# Reading a Nanobody Interface, One Substitution at a Time

What are we trying to hold? The target is a DUF2262 domain-containing protein from the bacterium Myroides, and the stretch used here may be only one of its domains.

Target sequence: MTITVKDFEVADYDQDVLQMDLAHGEEEITIAIHNMDDNLEGLLADVNTIVSDLQAFDQRGKRLIVDELYDAYCEDGSITDEAFMQGLNLISLYFTGDTAVEFMYEGGDLFGGHFLTIEMANGQFDDGVCIDG

The binder is a nanobody, a single antibody domain that reaches its target mainly through three loops, CDR1, CDR2 and CDR3. Its residues are numbered sequentially along the chain, not by an antibody scheme.

Starting binder sequence: EVQLVESGGGLVQAGGSLRLSCAASGSLSGTLYMGWYRQAPGKQRVVVASIFFLGYTMYSNSVKGRFTISRDNAKNTVYLQMNSLKPEDTAVYYCWLKKSRGPDYWGQGTQVTVSS

In silico complex, binder last:
């Protein structure tokens, strides 16, 4: 199945953003594209690349978050690596062009309700997890 | 080129309320977050509340149930309704905006002073 511009709607909060909901497991995530440079075809290609293997990209993203944050947040071993990872939920993907994608996660009470952002370019996650919000 | 202008700060008695406003202007496309940080004298600037572009909100534990963040998209403005104010809420409050693929932006700050 190929995602096209017809699957999107213009965001209420930003006229340059198109968004859609996508099923991911038993939940939904939001796919957003930032259409600034009249490169909608490129943005849709980037979306379809990630979505075609979303479960694998999500697992790689979660592994990065665990590798960066688990020791700092679970230093006394109160929860396992696997439990920490299972508490992460992908909520949105934000596409900005030139293969750039921001993956946004929530981790619930462990992070005080903050969101976690990791960035991908050209299919590779950058180092570092940003704790936002 | 984003400009953030805060208003609504001032002096208030404990138990009182204030409403802060932050009007954003300039190149706002691609905004991911808007929100409020505060800095008490001699302390680090810490998050108070934020609103994500999808509408999700976050509050620090110290303000949950007392403060409410909201957004008016037509005016590019976020508000912080601060109720049941305590002396420990005394700080300079900074509006904050984060764009995708860009720098964070900060307002000049507005002083909130809560007298006992």
């Amino acid at each position: 199945m190929t995602i096209t511009v017809k699957d999107f709607e213009v965001a209420d909060y930003d006229q340059d953003v198109l968004q859609m909901d996508l099923a991911h497991g038993e939940e939904e995530i939001t796919i957003a594209i930032h259409n600034m440079d009249d490169n909608l075809e490129g943005l849709l290609a980037d979306v379809n690349t990630i979505v075609s293997d979303l479960q694998a990209f999500d697992q790689r993203g979660k592994r990065l978050i665990v590798d960066e944050l688990y020791d700092a947040y679970c230093e006394d071993g109160s929860i396992t690596d696997e439990a920490f990872m299972q508490g992460l939920n992908l909520i949105s993907l934000y596409f900005t062009g030139d293969t750039a994608v921001e993956f946004m996660y929530e981790g619930g009470d462990l992070f005080g309700g903050h969101f976690l952002t990791i960035e991908m370019a050209n299919g590779q996650f950058d180092d570092g997890v940003c704790i936002d919000g | 080129e984003v400009q953030l202008v805060e208003s609504g700060g001032g002096l208030v008695q404990a138990g009182g309320s204030l409403r802060l406003s932050c009007a954003a202007s300039g190149s706002l496309s691609g905004t991911l977050y808007m929100g409020w940080y505060r800095q008490a004298p001699g302390k680090q600037r810490v998050v108070v509340a934020s609103i994500f572009f999808l509408g999700y909100t976050m509050y620090s534990n110290s303000v949950k149930g007392r403060f409410t963040i909201s957004r008016d998209n037509a005016k590019n403005t976020v508000y912080l309704q601060m109720n049941s104010l305590k002396p420990e809420d005394t700080a300079v409050y900074y509006c904050w905006l984060k764009k995708s693929r860009g720098p964070d932006y900060w307002g000049q700050g507005t002083q909130v002073t809560v007298s006992s």

What does the site look like? Its floor is made of strands, where the target's Ile91, Tyr94, Met104 and Phe115 offer greasy and aromatic surface. Around them run loops rich in acid: the target's Asp12, Asp14, Asp16 and Asp132. A binder therefore meets two surfaces at once, one oily and one negatively charged. In the starting design, CDR1 and CDR2 cover much of this ground, while CDR3 reaches Tyr94, Thr96 and Glu102.

Every structure here is modelled, and each verdict on binding is a computed estimate of interface quality that no experiment has tested. In each round, one substitution is made on the template, the best design so far, and compared with it.

## 1. Asparagine in place of Phe52

Phe52 sits in the binder's CDR2, against the target's Met104. Can a small polar side chain stand in for that large aromatic ring? It is predicted to be neutral, so the starting design remains the template. Asn52 still lies against Met104 and also meets Phe115. Nearby, the binder's Arg101 gives up Thr96 but forms a salt bridge with the target's Glu119. Perhaps the ring's bulk is simply not essential here, since its main contact survives without it.

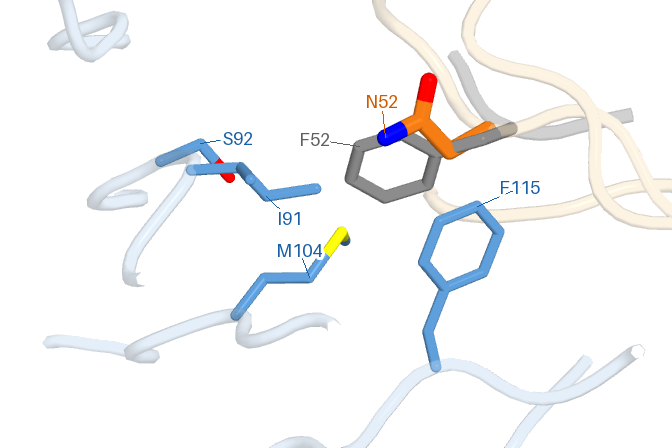
Asparagine (orange) in place of Phe52 (gray), with the target's Ile91, Ser92, Met104 and Phe115 in blue. Throughout, dashed lines are the polar contacts of just the one model drawn; only those that persist from model to model count as bonds in the text.

## 2. Proline in place of Leu54

Two positions along CDR2, Leu54 rests on the target's Thr30. What happens when a flexible greasy side chain gives way to proline's compact ring? Computed binding goes up, and Pro54 joins the template. The new residue keeps Thr30, adds the target's Tyr13, and its backbone hydrogen-bonds to the target's Gln19. A likely reason is that proline is still nonpolar enough to suit this patch, while being smaller than leucine.

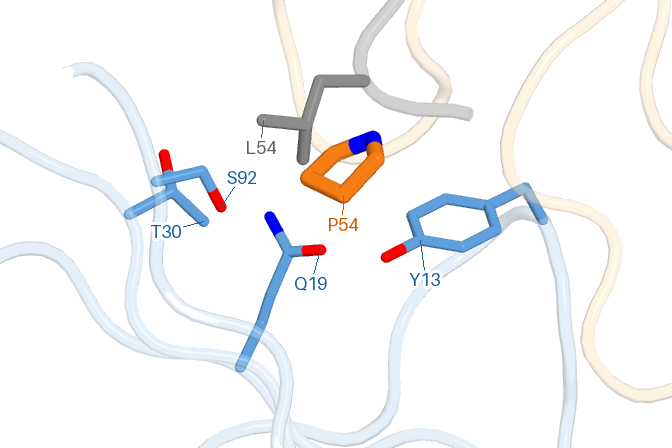
Proline in place of Leu54, with the target's Tyr13, Gln19, Thr30 and Ser92.

## 3. Isoleucine in place of Phe53

Between those two positions lies Phe53, whose ring leans on the target's Tyr13. Both phenylalanine and isoleucine are greasy, so does the difference matter? It is predicted to bind far worse, and the template keeps Phe53. The model cannot place Ile53 reliably, so there are no new contacts to interpret. What is certain is that isoleucine lacks an aromatic ring, and the loss of ring-to-ring contact with Tyr13 may be part of the cost.

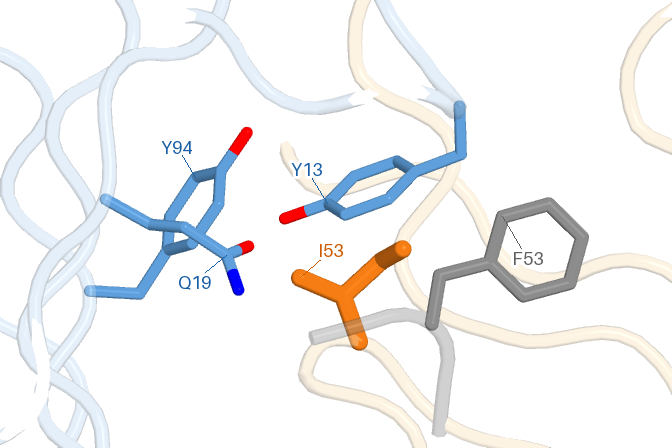
Isoleucine in place of Phe53, laid onto the earlier design's pose, with the target's Tyr13, Gln19 and Tyr94.

## 4. Isoleucine in place of Tyr33

Now the same incoming residue, but in CDR1. Tyr33 touches the target's Met104, Phe115 and Asp132, and hydrogen-bonds to Thr117. Is that hydrogen bond worth keeping? Apparently not: the swap is predicted to be beneficial, and Ile33 enters the template beside Pro54. Ile33 retains all three packing partners and loses only the bond to Thr117. Elsewhere, the binder's Val47 and Ser50 now reach the target's Gly113, and Lys98 forms a salt bridge with Asp132, though Arg71 and Asn73 let go of Tyr13 and Asp12. One inference is that a compact, nonpolar side chain suits the greasy Met104 and Phe115 better than a larger one carrying a hydroxyl.

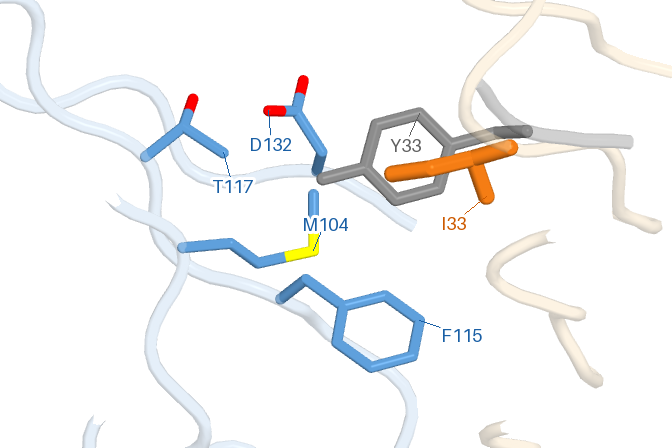
Isoleucine in place of Tyr33, with the target's Met104, Phe115, Thr117 and Asp132.

## 5. Arginine in place of Tyr56

Tyr56, in CDR2, lies against the target's Ile91 and Phe115. The target's Glu106 is close by, so should a positive charge pay off? The prediction is neutral, and the template stands. Arg56 does find Glu106 and forms a salt bridge, keeps Ile91 and Phe115, and its side chain hydrogen-bonds to the backbone of Glu28. Perhaps the charge gained roughly offsets the aromatic surface given up.

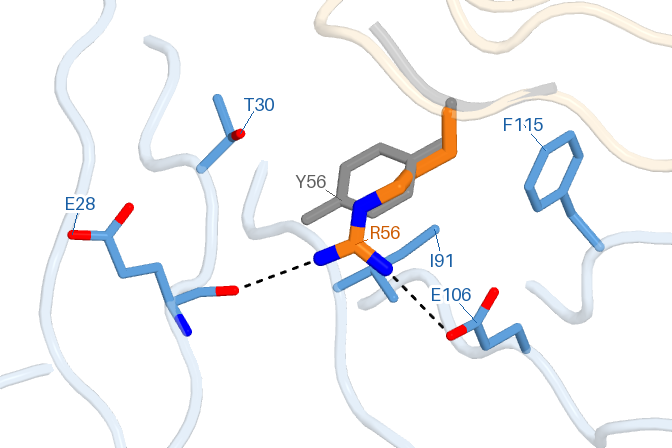
Arginine in place of Tyr56, with the target's Glu28, Thr30, Ile91, Glu106 and Phe115.

## 6. Aspartate in place of Gly30

Gly30, in CDR1, has no side chain, but its backbone hydrogen-bonds to the target's Asp14. Is there room for an acid? It is expected to hurt, and badly, so glycine stays. Asp30 has only faint contact with the target's Asp14 and His34. Its neighbor Ser29 loses its hydrogen bonds to Asp16 and His34, and the salt bridge from the binder's Lys98 to Asp132 goes too. The probable culprit is charge: a negative side chain is placed next to a loop that is already negative.

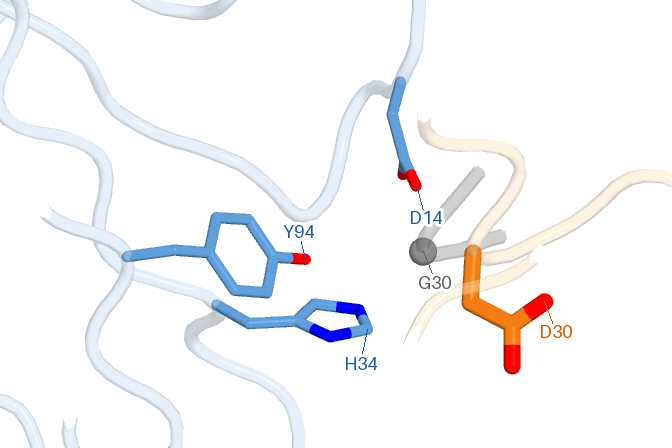
Aspartate in place of Gly30, with the target's Asp14, His34 and Tyr94.

## 7. Isoleucine in place of Leu32

Leu32, also in CDR1, rests against the ring of the target's Tyr94. Does it matter where the branch in the side chain falls? Computed binding stays level, and Leu32 is retained. Ile32 holds on to Tyr94, and nearby Ser29 picks up a hydrogen bond to Asp14. The two side chains are equal in size and greasiness, which probably explains the tie.

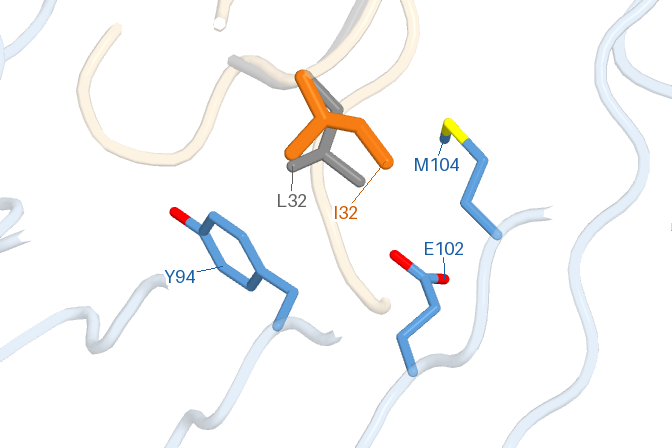
Isoleucine in place of Leu32, with the target's Tyr94, Glu102 and Met104.

## 8. Histidine in place of Trp96

In CDR3, Trp96 covers the target's Asp132 and Gly133. What does it cost to shrink the binder's largest side chain at this edge? Nothing measurable in the model: the change is predicted to be neutral, and the template is unchanged. Yet His96 has no lasting contact with the target, and Lys98 loses its salt bridge with Asp132. Arg71 gains Tyr13, and Arg101 gains Ala100 and Glu102. Those gains may compensate, but the contacts alone do not settle it.

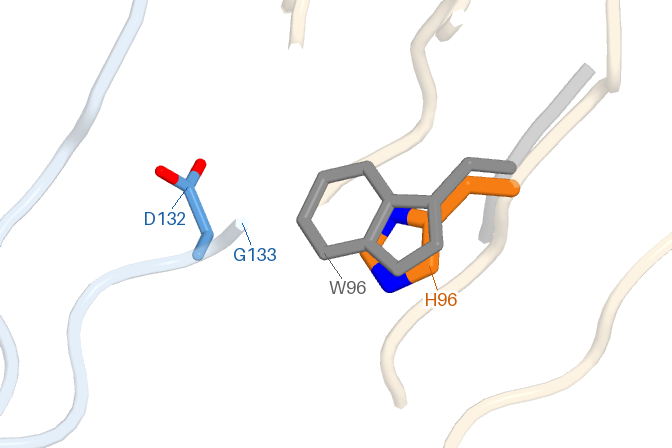
Histidine in place of Trp96, with the target's Asp132 and Gly133.

## 9. Valine in place of Leu32

Back to position 32, this time with a shorter side chain. Is valine still long enough to serve Tyr94? It is predicted to bind about as well as the template, which again keeps leucine. Val32 still meets the target's Tyr94. Ser29 gains a hydrogen bond to Asp14, while Lys98 loses its salt bridge with Asp132. Like isoleucine before it, valine is nonpolar, and that seems to be what this spot requires.

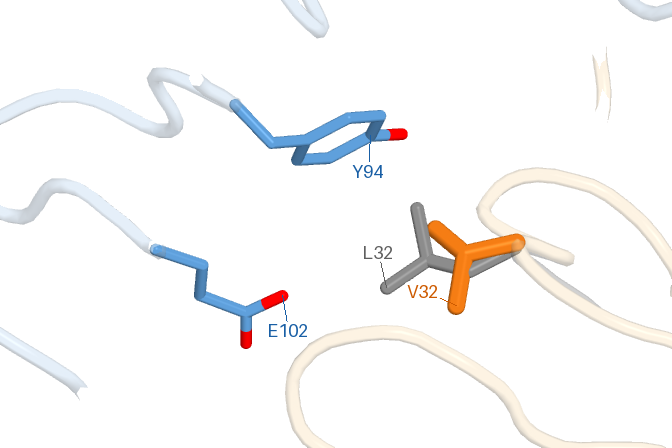
Valine in place of Leu32, with the target's Tyr94 and Glu102.

## 10. Tyrosine in place of Ser29

Ser29, in CDR1, hydrogen-bonds to the target's Asp16 and His34. Tyrosine also carries a hydroxyl, so could it do the same job from farther out? It is predicted to be strongly deleterious, and Ser29 stays. The model gives no trustworthy placement for Tyr29, so its contacts cannot be read. Size is the natural suspect: a bulky ring now occupies a place where a very small side chain had fitted.

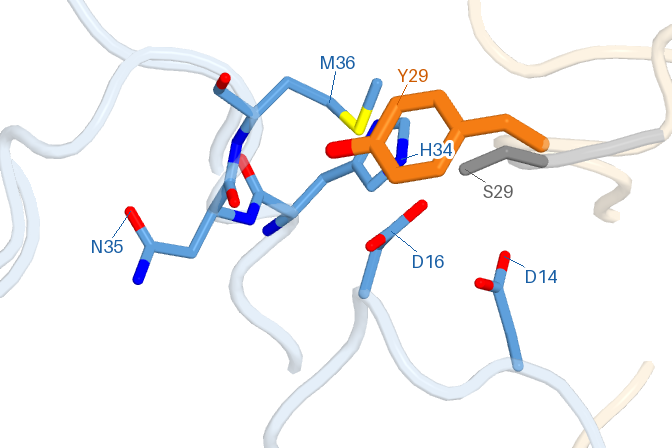
Tyrosine in place of Ser29, laid onto the earlier design's pose, with the target's Asp14, Asp16, His34, Asn35 and Met36.

## 11. Tyrosine in place of Ser100

Ser100, in CDR3, touches the target's Tyr94 and hydrogen-bonds to Glu102. Would a large aromatic gain more from this surface? Computed binding goes down, and serine is kept. On paper Tyr100 looks busier, lying against Tyr94, Thr96 and Glu102 and hydrogen-bonding to Thr96, while Tyr56 adds Glu106. But the hydrogen bond to Glu102 is gone. The contact list does not explain the drop; the extra bulk may carry a cost that it does not show.

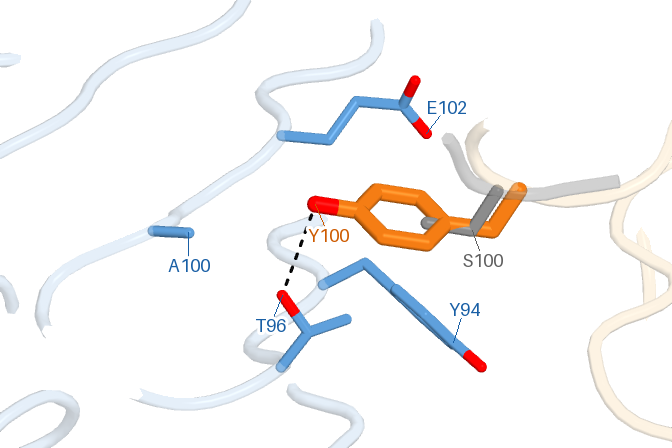
Tyrosine in place of Ser100, with the target's Tyr94, Thr96, Ala100 and Glu102.

## 12. Glycine in place of Ser29

If bulk is a concern at position 29, why not remove the side chain altogether? This too is predicted to bind far worse, and the template holds. Gly29 only grazes the target's Asp14 and His34, and the hydrogen bonds to Asp16 and His34 disappear. Glycine has no hydroxyl to offer, which is probably the heart of the matter.

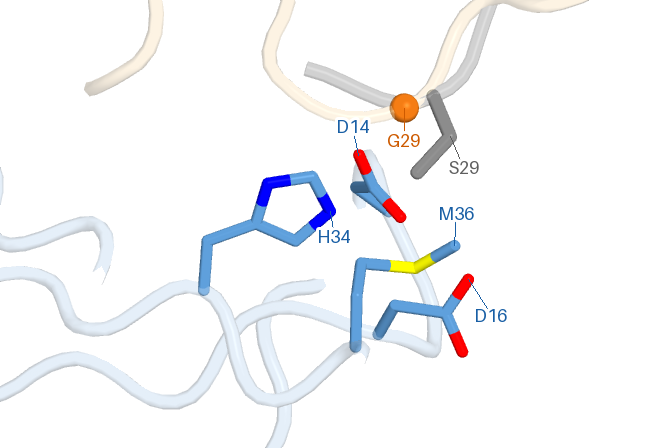
Glycine in place of Ser29, with the target's Asp14, Asp16, His34 and Met36.

## 13. Histidine in place of Ser29

Histidine is polar and can hydrogen-bond. Is that enough to replace serine beside these acids? It is expected to hurt severely, so Ser29 remains. His29 makes only marginal contact with the target's Asp14 and Met36, and serine's hydrogen bonds are lost. Two gains appear elsewhere, with the backbone of Pro54 bonding to Gln19 and Arg71 forming a salt bridge with Asp12, but Lys98 lets go of Asp132. Polarity alone seems insufficient, and histidine's larger ring may simply not fit.

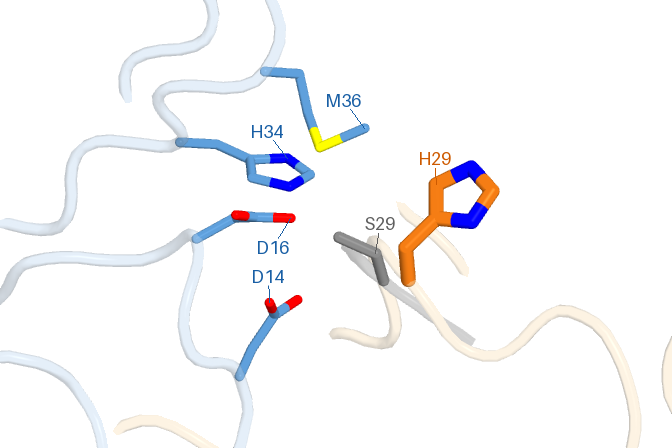
Histidine in place of Ser29, with the target's Asp14, Asp16, His34 and Met36.

## 14. Tryptophan in place of Arg101

Arg101, in CDR3, forms a salt bridge with the target's Glu119 and a hydrogen bond to Thr96. Can broad aromatic surface replace a charge? It is predicted to bind worse, and arginine keeps its place. Trp101 spreads over Thr96, Ala100, Val101, Glu102 and Glu119, and hydrogen-bonds to Glu119. Meanwhile Lys98 switches its salt bridge from Asp132 to Glu102, and Ser100 loses its bond to Glu102. A fair inference is that contact area does not make up for the lost positive charge next to an acid.

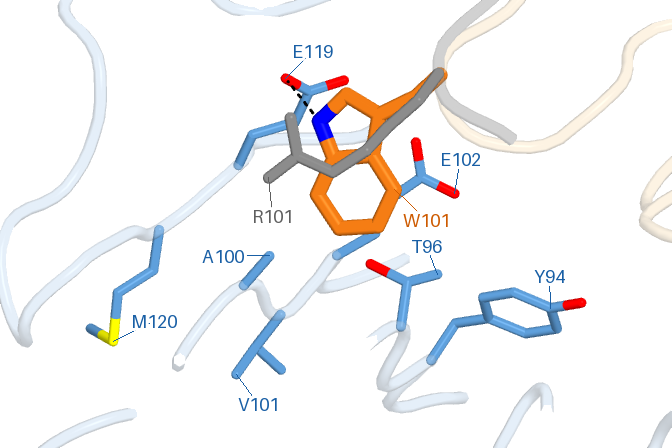
Tryptophan in place of Arg101, with the target's Tyr94, Thr96, Ala100, Val101, Glu102, Glu119 and Met120.

## 15. Threonine in place of Ser29

What if the hydroxyl stays and only a methyl group is added? This time the substitution is predicted to be neutral, and the template does not change. Thr29 hydrogen-bonds to the target's Asp14, Asp16 and His34 and also touches Met36. Threonine is close to serine in both size and polarity, which fits the even result.

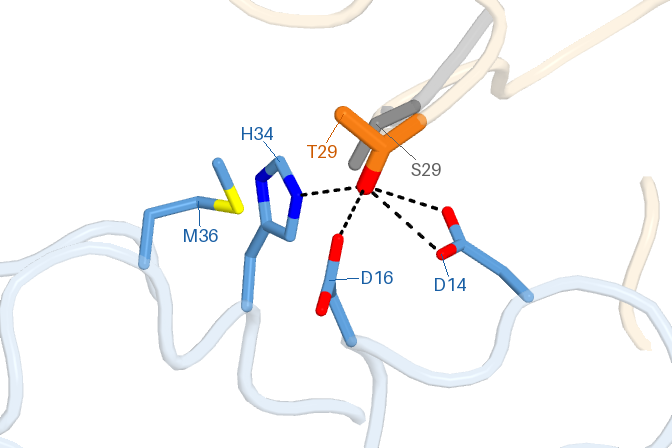
Threonine in place of Ser29, with the target's Asp14, Asp16, His34 and Met36.

## 16. Asparagine in place of Phe52

We have seen this substitution before, on the starting design. Does it behave the same now that the template carries Pro54 and Ile33? No: computed binding goes up by a wide margin, and Asn52 joins the template. Phe52 had been touching the target's Ile91, Ser92, Met104 and Phe115; Asn52 keeps only the last two. Ser29 gains a hydrogen bond to Asp14, and Phe53 gains Ala32 and Ser92, while Pro54 loses Tyr13 and Ser100 loses Glu102. The smaller side chain may leave its neighbors freer to settle, but the contacts do not account for so large a gain. Nor can we tell which earlier change, if either, made the difference.

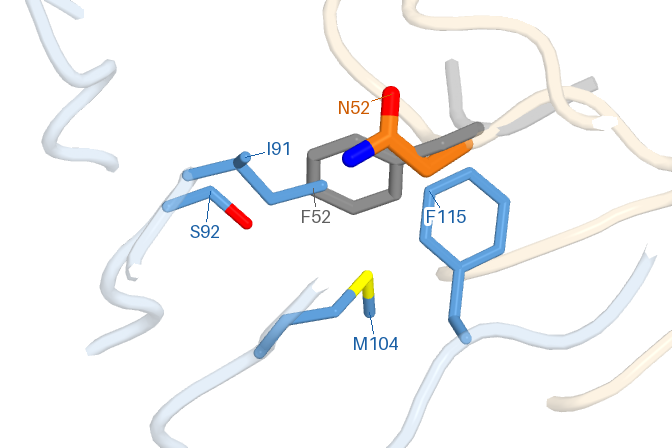
Asparagine in place of Phe52, on the later template, with the target's Ile91, Ser92, Met104 and Phe115.

## 17. Arginine in place of Tyr56

If context can change one answer, can it change another? Here the repeat gives the same verdict as before: predicted to be neutral, with Tyr56 retained. Arg56 again lies against the target's Ile91 and Phe115 and forms its salt bridge with Glu106, but tyrosine's side-chain hydrogen bond to the backbone of Glu28 is lost. As before, the new charge and the lost aromatic ring seem to balance.

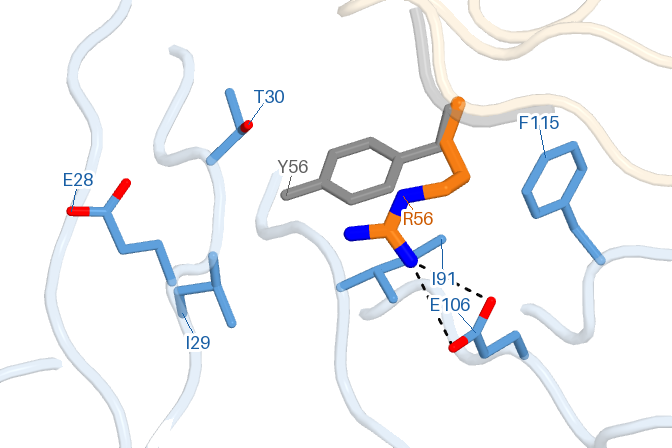
Arginine in place of Tyr56, on the later template, with the target's Glu28, Ile29, Thr30, Ile91, Glu106 and Phe115.

## 18. Valine in place of Ser29

Valine has nearly the shape of threonine, but a methyl group where threonine has its hydroxyl. Which feature counts at position 29? Computed binding goes down, and serine stays. Val29 rests against the target's His34 and Met36, but the hydrogen bonds to Asp14, Asp16 and His34 are gone, as is the one from the backbone of Gly30 to Asp14. Asn52 does gain a hydrogen bond to Ser92. Set beside threonine's even result, this points to the hydroxyl.

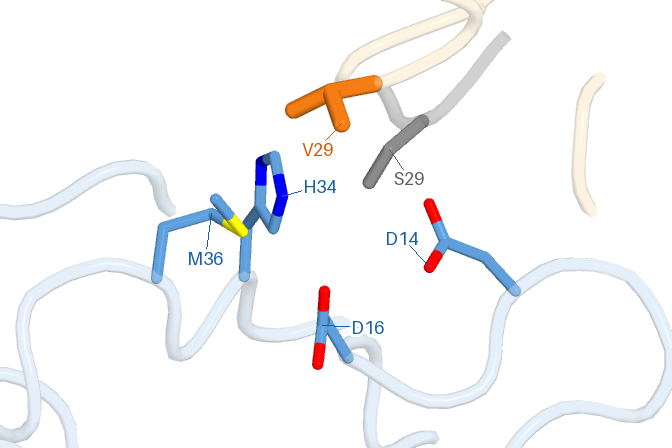
Valine in place of Ser29, with the target's Asp14, Asp16, His34 and Met36.

## Where the template ends up

The overall best is the template from round 16, which carries Ile33, Asn52 and Pro54. It is predicted to bind far better than the starting design.

Final binder sequence: EVQLVESGGGLVQAGGSLRLSCAASGSLSGTLIMGWYRQAPGKQRVVVASINFPGYTMYSNSVKGRFTISRDNAKNTVYLQMNSLKPEDTAVYYCWLKKSRGPDYWGQGTQVTVSS

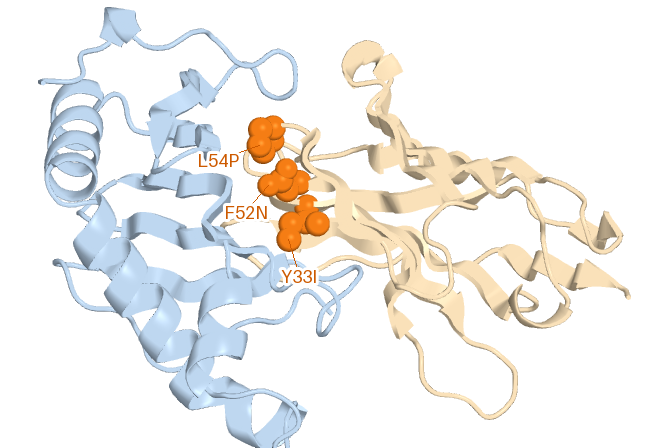
The whole final complex, with the target in pale blue, the binder in pale orange, and the side chains that differ from the start as orange spheres.

## What does this target want from a binder?

Beside the acidic loop, the predictions favor a small side chain with a hydroxyl at position 29. Serine and threonine rank alike, valine is worse, and glycine, histidine and tyrosine are much worse. Next door, they favor glycine at 30, and the one acid tried there is costly.

Over the greasy strands, they favor a compact nonpolar residue at 33, where isoleucine beats tyrosine. Position 32 accepts leucine, isoleucine or valine against Tyr94. In CDR2, phenylalanine at 53 looks important, though isoleucine is the only alternative tried. Proline is favored over leucine at 54. Asparagine at 52 is favored in the final context, but it made no difference on the starting design, so its value appears to depend on its surroundings. Position 56 takes tyrosine or arginine equally well.

In CDR3, the predictions favor keeping serine at 100 and arginine at 101, where the large aromatics tried did worse despite touching more of the target. Position 96 looks tolerant, since histidine matches tryptophan.

What should a designer avoid, then? On these predictions, adding negative charge beside the target's acids, putting bulk at position 29, and assuming that more contacts mean better binding.